# Reading substitutions at a minibinder interface

The target is a nitroreductase family deazaflavin-dependent oxidoreductase from a Chloroflexota bacterium.

Target sequence: MGVPLGPNALLTVRGRNSGLMRTNPVAVLARGGRRWVIGTFGEVNWVRNLRAAGEAVLTTGRRRESMHAVELTQAEAADFFANVVLPYVGNSAIKRWLLGLLGASDILRDPAGAATSRPVFELL

Starting binder: DEEESDDDDISEKEAKELQEELQRIFEAVKDGDKKFIFAVLKFLSSSKINPKVAKALLFSLAFWPDDD

All structures and binding effects described here are predicted by computation, not measured at the bench.

## Mutant 1: E20D

The predicted verdict on E20D is essentially unchanged binding. Neither glutamate nor the shorter aspartate at this site in the binder's first helix makes steady contact with the target. The starting design remains the parent.

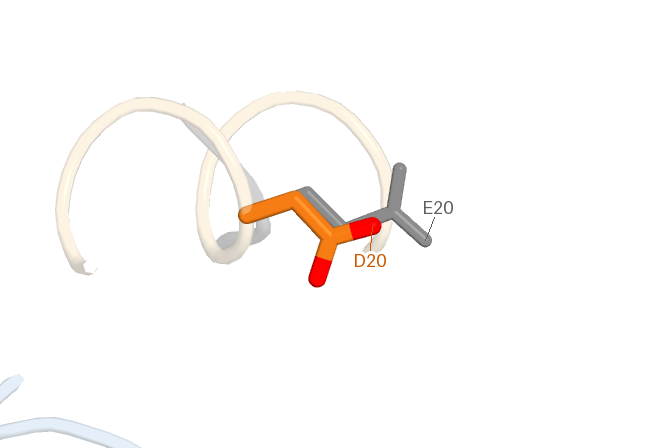
E20D, with no target residue near enough to draw; close-ups show old side chains in gray, new ones in orange and target residues in blue. Only one of the repeated predictions is pictured each time, with dashes for its possible hydrogen bonds; some don't hold up in repeat predictions, and the text doesn't count them.

## Mutant 2: D9P and L58D

Computed for D9P with L58D: much weaker binding, with no reliable bound arrangement. In the parent, loop residue Asp9 forms a salt bridge with target Arg22, and Leu58 in the third helix rests against target Leu102. Proline removes the charge, while aspartate puts one beside a hydrocarbon surface. Either could be responsible, and neither is kept.

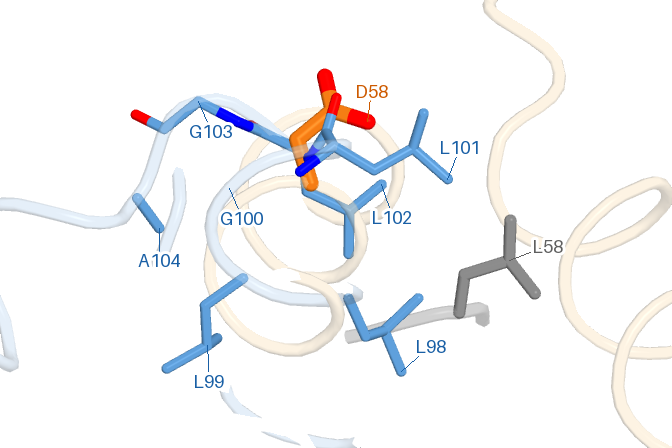
L58D laid onto the parent's pose, near target Leu98, Leu101 and Leu102.

## Mutant 3: L41F and L44V

Modeled together, L41F and L44V appear to leave binding about the same. In the binder's second helix, Phe41 retains leucine's contacts with target Trp97 and Leu101, whereas the shorter Val44 loses steady contact with Leu101. This hydrophobic patch seems to tolerate some reshaping. The parent stays.

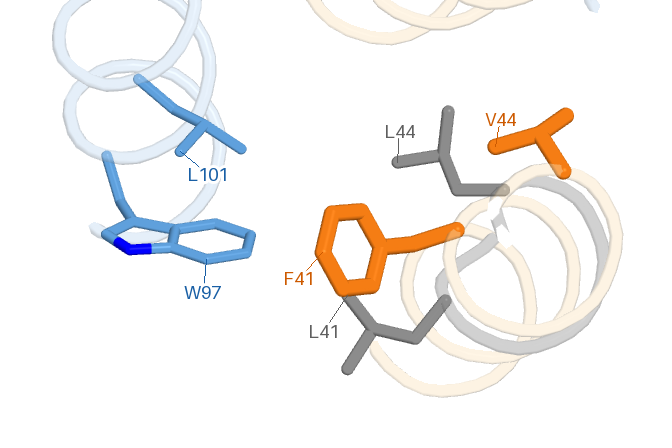
L41F and L44V by target Trp97 and Leu101, with the parent laid onto the new pose.

## Mutant 4: E4G, L22F, F26L and V40T

For E4G, L22F, F26L and V40T, the predicted verdict is sharply reduced binding. No dependable pose emerges, and the set is dropped. The parent's Glu4 hydrogen-bonds to the target's Arg16–Ser18 loop and pairs with Arg22, which takes a side chain that glycine lacks. Binder Leu22, Phe26 and Val40 lie by target Asn8, Pro7 and Trp97, respectively, so the damage may have several sources.

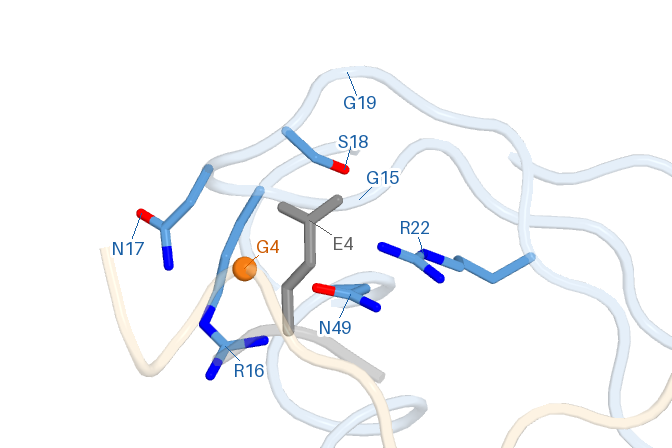
E4G beside target Arg16, Asn17, Ser18 and Arg22.

## Mutant 5: Q19K and F36V

Computed for Q19K with F36V: far weaker binding and no trustworthy placement. In the parent, Gln19 of the first helix touches target Asn8 and Leu10, and Phe36 of the second covers target Ile94. An added charge or the loss of the ring could matter, but the two are not separated. Both are discarded.

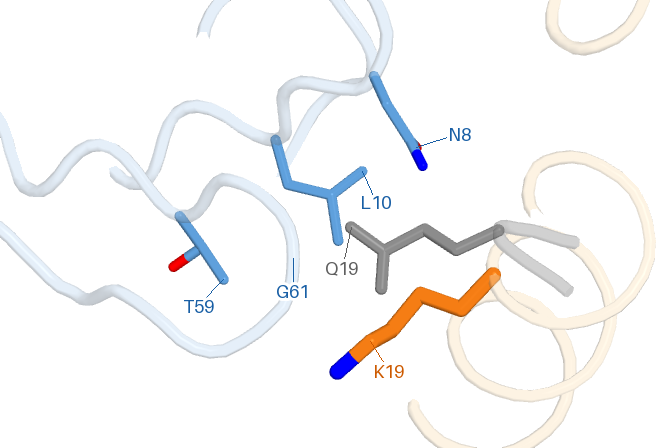
Q19K near target Asn8 and Leu10.

## Mutant 6: F26P and F63M

The model with F26P and F63M indicates severely impaired binding, without a credible complex. The parent's Phe63 reaches from a loop into a hydrophobic site formed by target Ala27, Leu29, Ile38 and Val85, which flexible methionine may fill poorly. Binder Phe26 only grazes target Pro7, but proline could disrupt its helix. The parent stands.

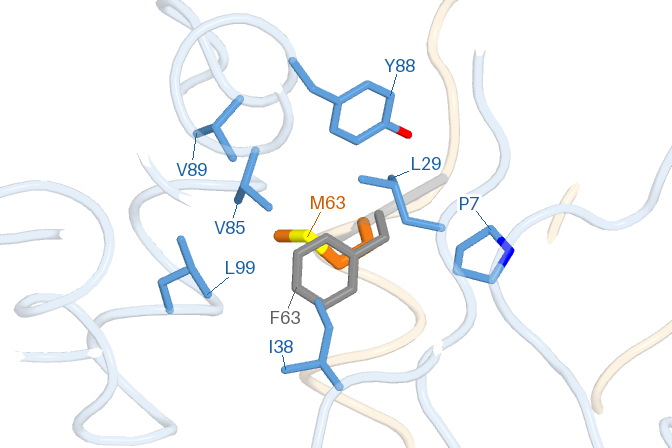
F63M among target Leu29, Ile38, Val85 and Tyr88.

## Mutant 7: L41H and L58P

The predicted verdict on L41H with L58P is greatly reduced binding, with the pose unresolved. The parent's leucines meet the target helix bearing Trp97, Leu101 and Leu102. Histidine is more polar, and proline cannot donate a helical backbone hydrogen bond, so both are plausible liabilities. Neither goes forward.

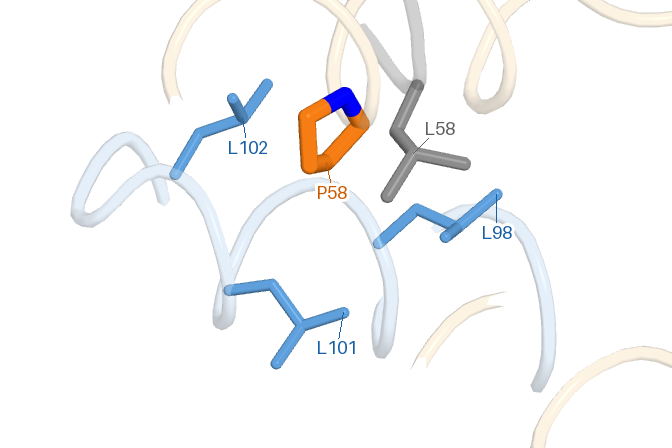
L58P next to target Leu98, Leu101 and Leu102.

## Mutant 8: D9E

Computed for D9E: tighter binding to the target. Binder Glu9 preserves the salt bridge with target Arg22 and now also lies against that residue, though the hydrogen bond to the target's Thr23 backbone is lost. The extra methylene probably lets the acid combine charge pairing with packing. This mutant becomes the parent.

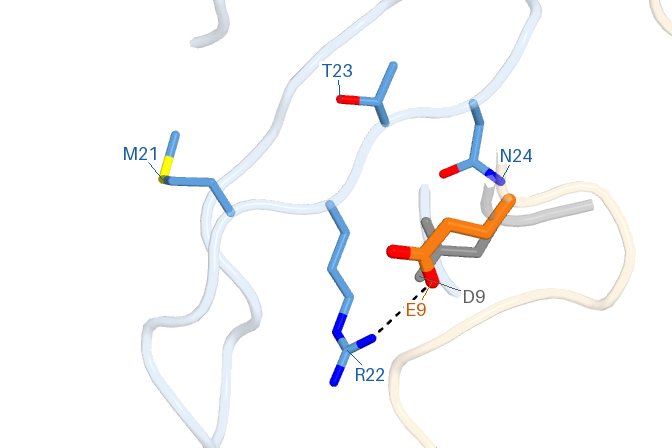
D9E with target Arg22, Thr23 and Asn24.

## Mutant 9: A62E

What is modeled here is A62E, and it appears to impair binding heavily, leaving no reliable pose. Ala62, in the binder's third helix, sits against target Leu98 and Leu99. A carboxylate there would likely shed water without finding a compensating partner. Alanine is retained.

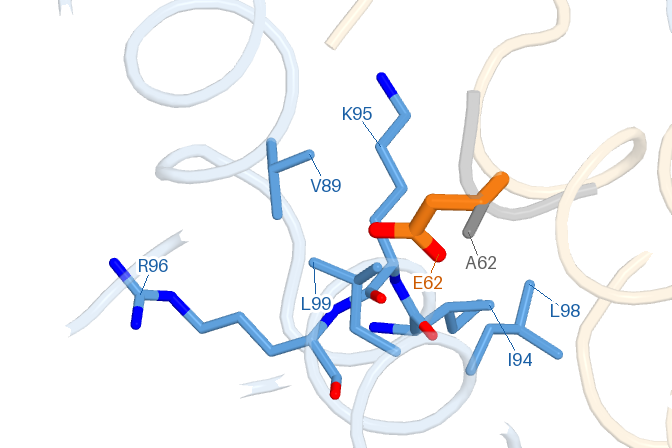
A62E near target Lys95, Leu98 and Leu99.

## Mutant 10: E9R, L41V, A62I and P65I

The predicted verdict on E9R, L41V, A62I and P65I is strongly reduced binding. Binder Arg9 replaces the salt bridge to target Arg22 with a close approach of like charges, and Val41 loses target Leu101. Binder Ile62 and Ile65 both gain contact with target Tyr88 and Lys95. Repulsion is a reasonable suspect, but a poor combination does not condemn each member. The parent is unchanged.

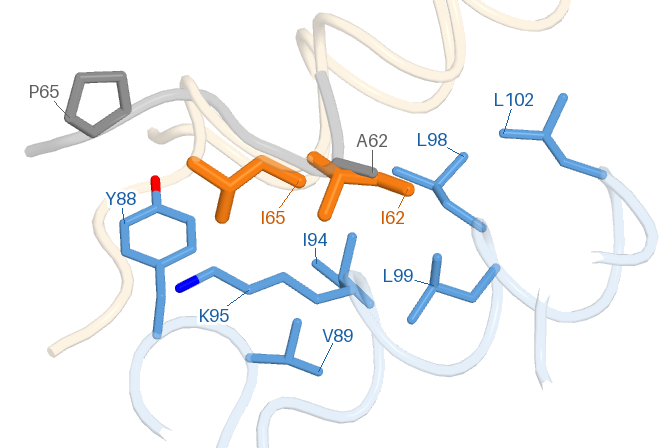
A62I and P65I near target Tyr88, Lys95, Leu98 and Leu99.

## Mutant 11: E9D, F36L, L41N and F59M

Computed for E9D, F36L, L41N and F59M: much weaker binding. Binder Asp9 trades target Arg22 for Asn24, Leu36 scarcely reaches target Ile94, and Asn41 loses target Leu101. Binder Met59 keeps target Phe41 and Leu102 and gains Pro25, but gives up Thr40, Leu99 and Ala104. Thinner hydrophobic coverage and the lost salt bridge may add up. None is adopted.

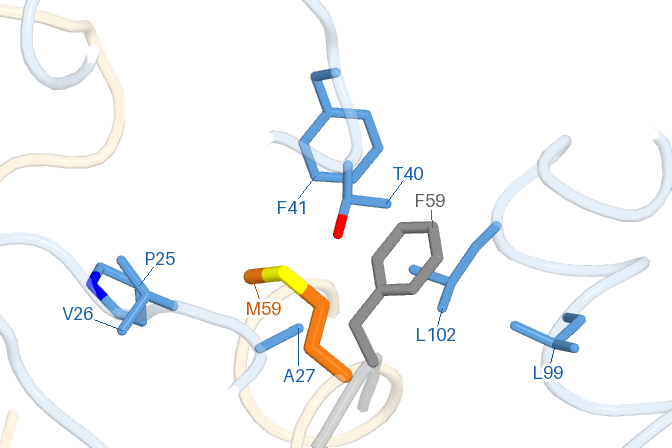
F59M among target Pro25, Phe41, Leu99 and Leu102.

## Mutant 12: S5Q, F36Y, F59L and W64F

Modeled as a group, S5Q, F36Y, F59L and W64F appear to impair binding. Binder Gln5 and Tyr36 preserve their predecessors' contacts. Binder Leu59 leaves target Leu99 and Ala104 for Pro25 and Val26, while Phe64 switches its backbone hydrogen bond from target Lys95 to Tyr88. Position 59 may prefer a ring, though this is not isolated. The parent is kept.

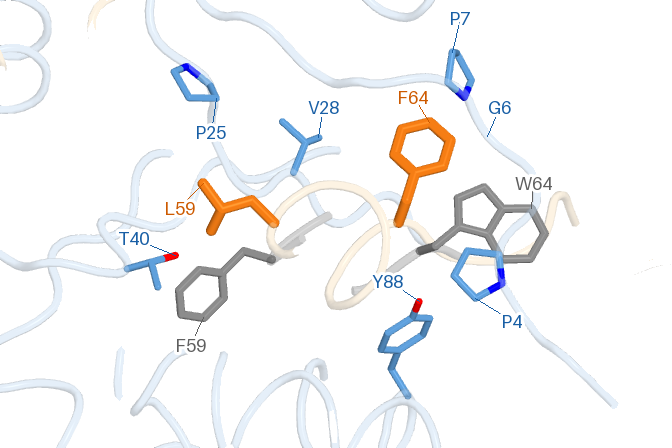
F59L and W64F near target Gly6, Pro7, Pro25, Thr40 and Tyr88.

## Mutant 13: E4D, D8S, Q19W and W64M

The predicted verdict on E4D, D8S, Q19W and W64M is improved binding. Binder Asp4 maintains the hydrogen bonds to the target's Arg16–Ser18 loop and the salt bridge to Arg22, and Ser8 still bonds to target Asn24. Binder Trp19 adds contact with target Pro7 and a hydrogen bond to the Gly6 backbone. Binder Met64 releases Pro7 and gains a backbone hydrogen bond to target Tyr88. The credit cannot be divided, and all four enter the new parent.

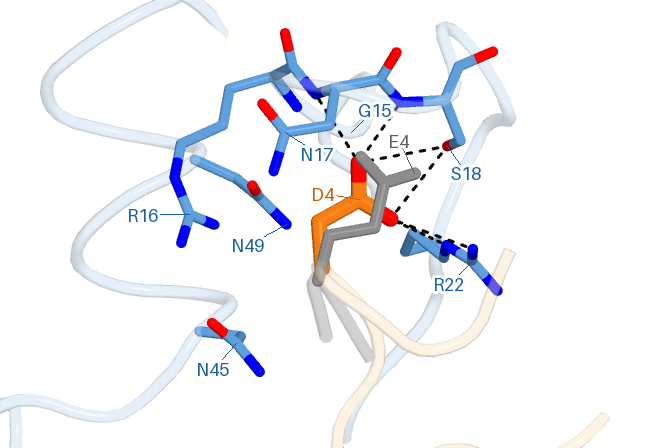
E4D with target Arg16, Asn17, Ser18 and Arg22.

## Mutant 14: S8H, V40Y, A56I and S60A

Computed for S8H, V40Y, A56I and S60A: far weaker binding, in a shifted pose. Binder His8 loses the hydrogen bond to target Asn24, Ala60 loses the one to the target's Val26 backbone, and Tyr40 leaves target Trp97. Binder Ile56 adds bulk against target Pro25 and Phe41. Crowding and lost polar contacts may both contribute. The set is rejected.

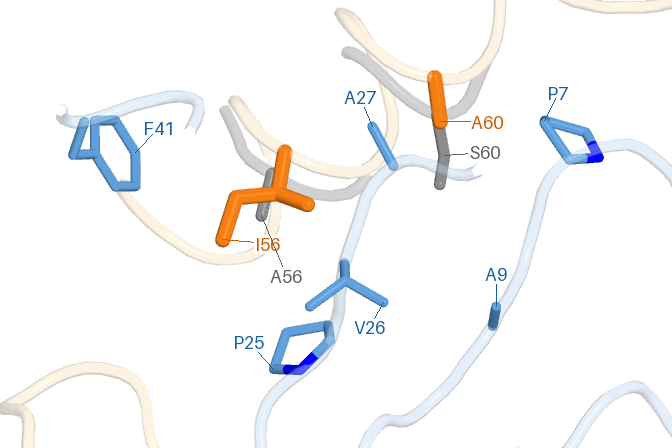
A56I and S60A by target Pro25, Val26, Ala27 and Phe41.

## Mutant 15: D33E and A62I

In the model, D33E with A62I appears to enhance binding. Binder residue 33 has no steady target contact before or after. Binder Ile62 keeps target Leu98 and Leu99 and adds both side-chain contact and a backbone hydrogen bond with Lys95. Better hydrophobic filling is the likelier explanation, and suggests that the trouble in mutant 10 came from the accompanying substitutions. Both changes are carried forward.

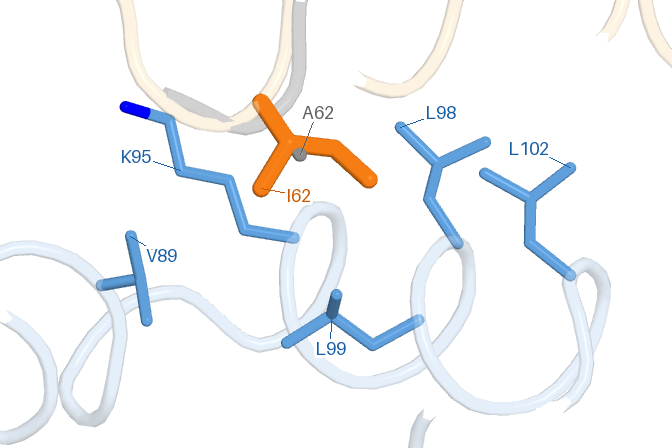
A62I against target Lys95, Leu98 and Leu99.

## Mutant 16: L61A

The predicted verdict on L61A is improved binding. In the binder's third helix, Leu61 touches target Pro4, whereas Ala61 meets target Leu5. Binder Trp19, Gln23 and Phe26 also gain contact with Leu5, although Phe59 loses target Leu99. The smaller side chain probably makes room for the target's N-terminal segment to settle. The substitution is kept.

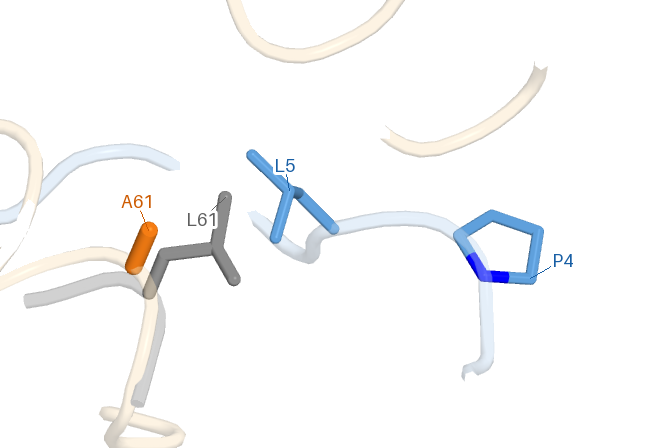
L61A beside target Pro4 and Leu5.

## The resulting design

Mutant 16 is the best design overall, carrying E4D, D8S, D9E, Q19W, D33E, L61A, A62I and W64M. It is predicted to bind far better than the start, with a confidently modeled interface.

Final binder: DEEDSDDSEISEKEAKELWEELQRIFEAVKDGEKKFIFAVLKFLSSSKINPKVAKALLFSAIFMPDDD

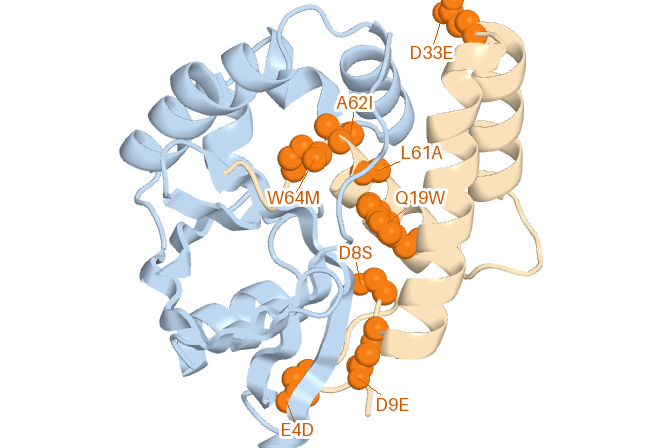
The final complex, with the target in pale blue, the binder in pale orange and side chains that differ from the start as orange spheres.

## What this target asks of a binder

The predictions favor an acidic N-terminal loop on the binder. Position 4 takes aspartate or glutamate to engage the target's Arg16–Ser18 loop and Arg22, and position 9 does best with glutamate against that same arginine.

They also favor hydrophobic side chains at binder positions 36, 40, 41, 58 and 62, along the target helix from Ile94 to Leu102. The best design keeps Phe59 against target Phe41 and Phe63 between target Leu29 and Tyr88. Small side chains suit binder positions 56, 60 and 61, with Ser60 supplying hydrogen bonds and Ala61 joining Trp19 around target Leu5.

The clearest thing to avoid is an acid at binder position 62. Mutants with several substitutions also caution, less conclusively, against arginine at 9, glycine at 4, proline within helices, and polar replacements for the leucines facing the target's hydrophobic helix.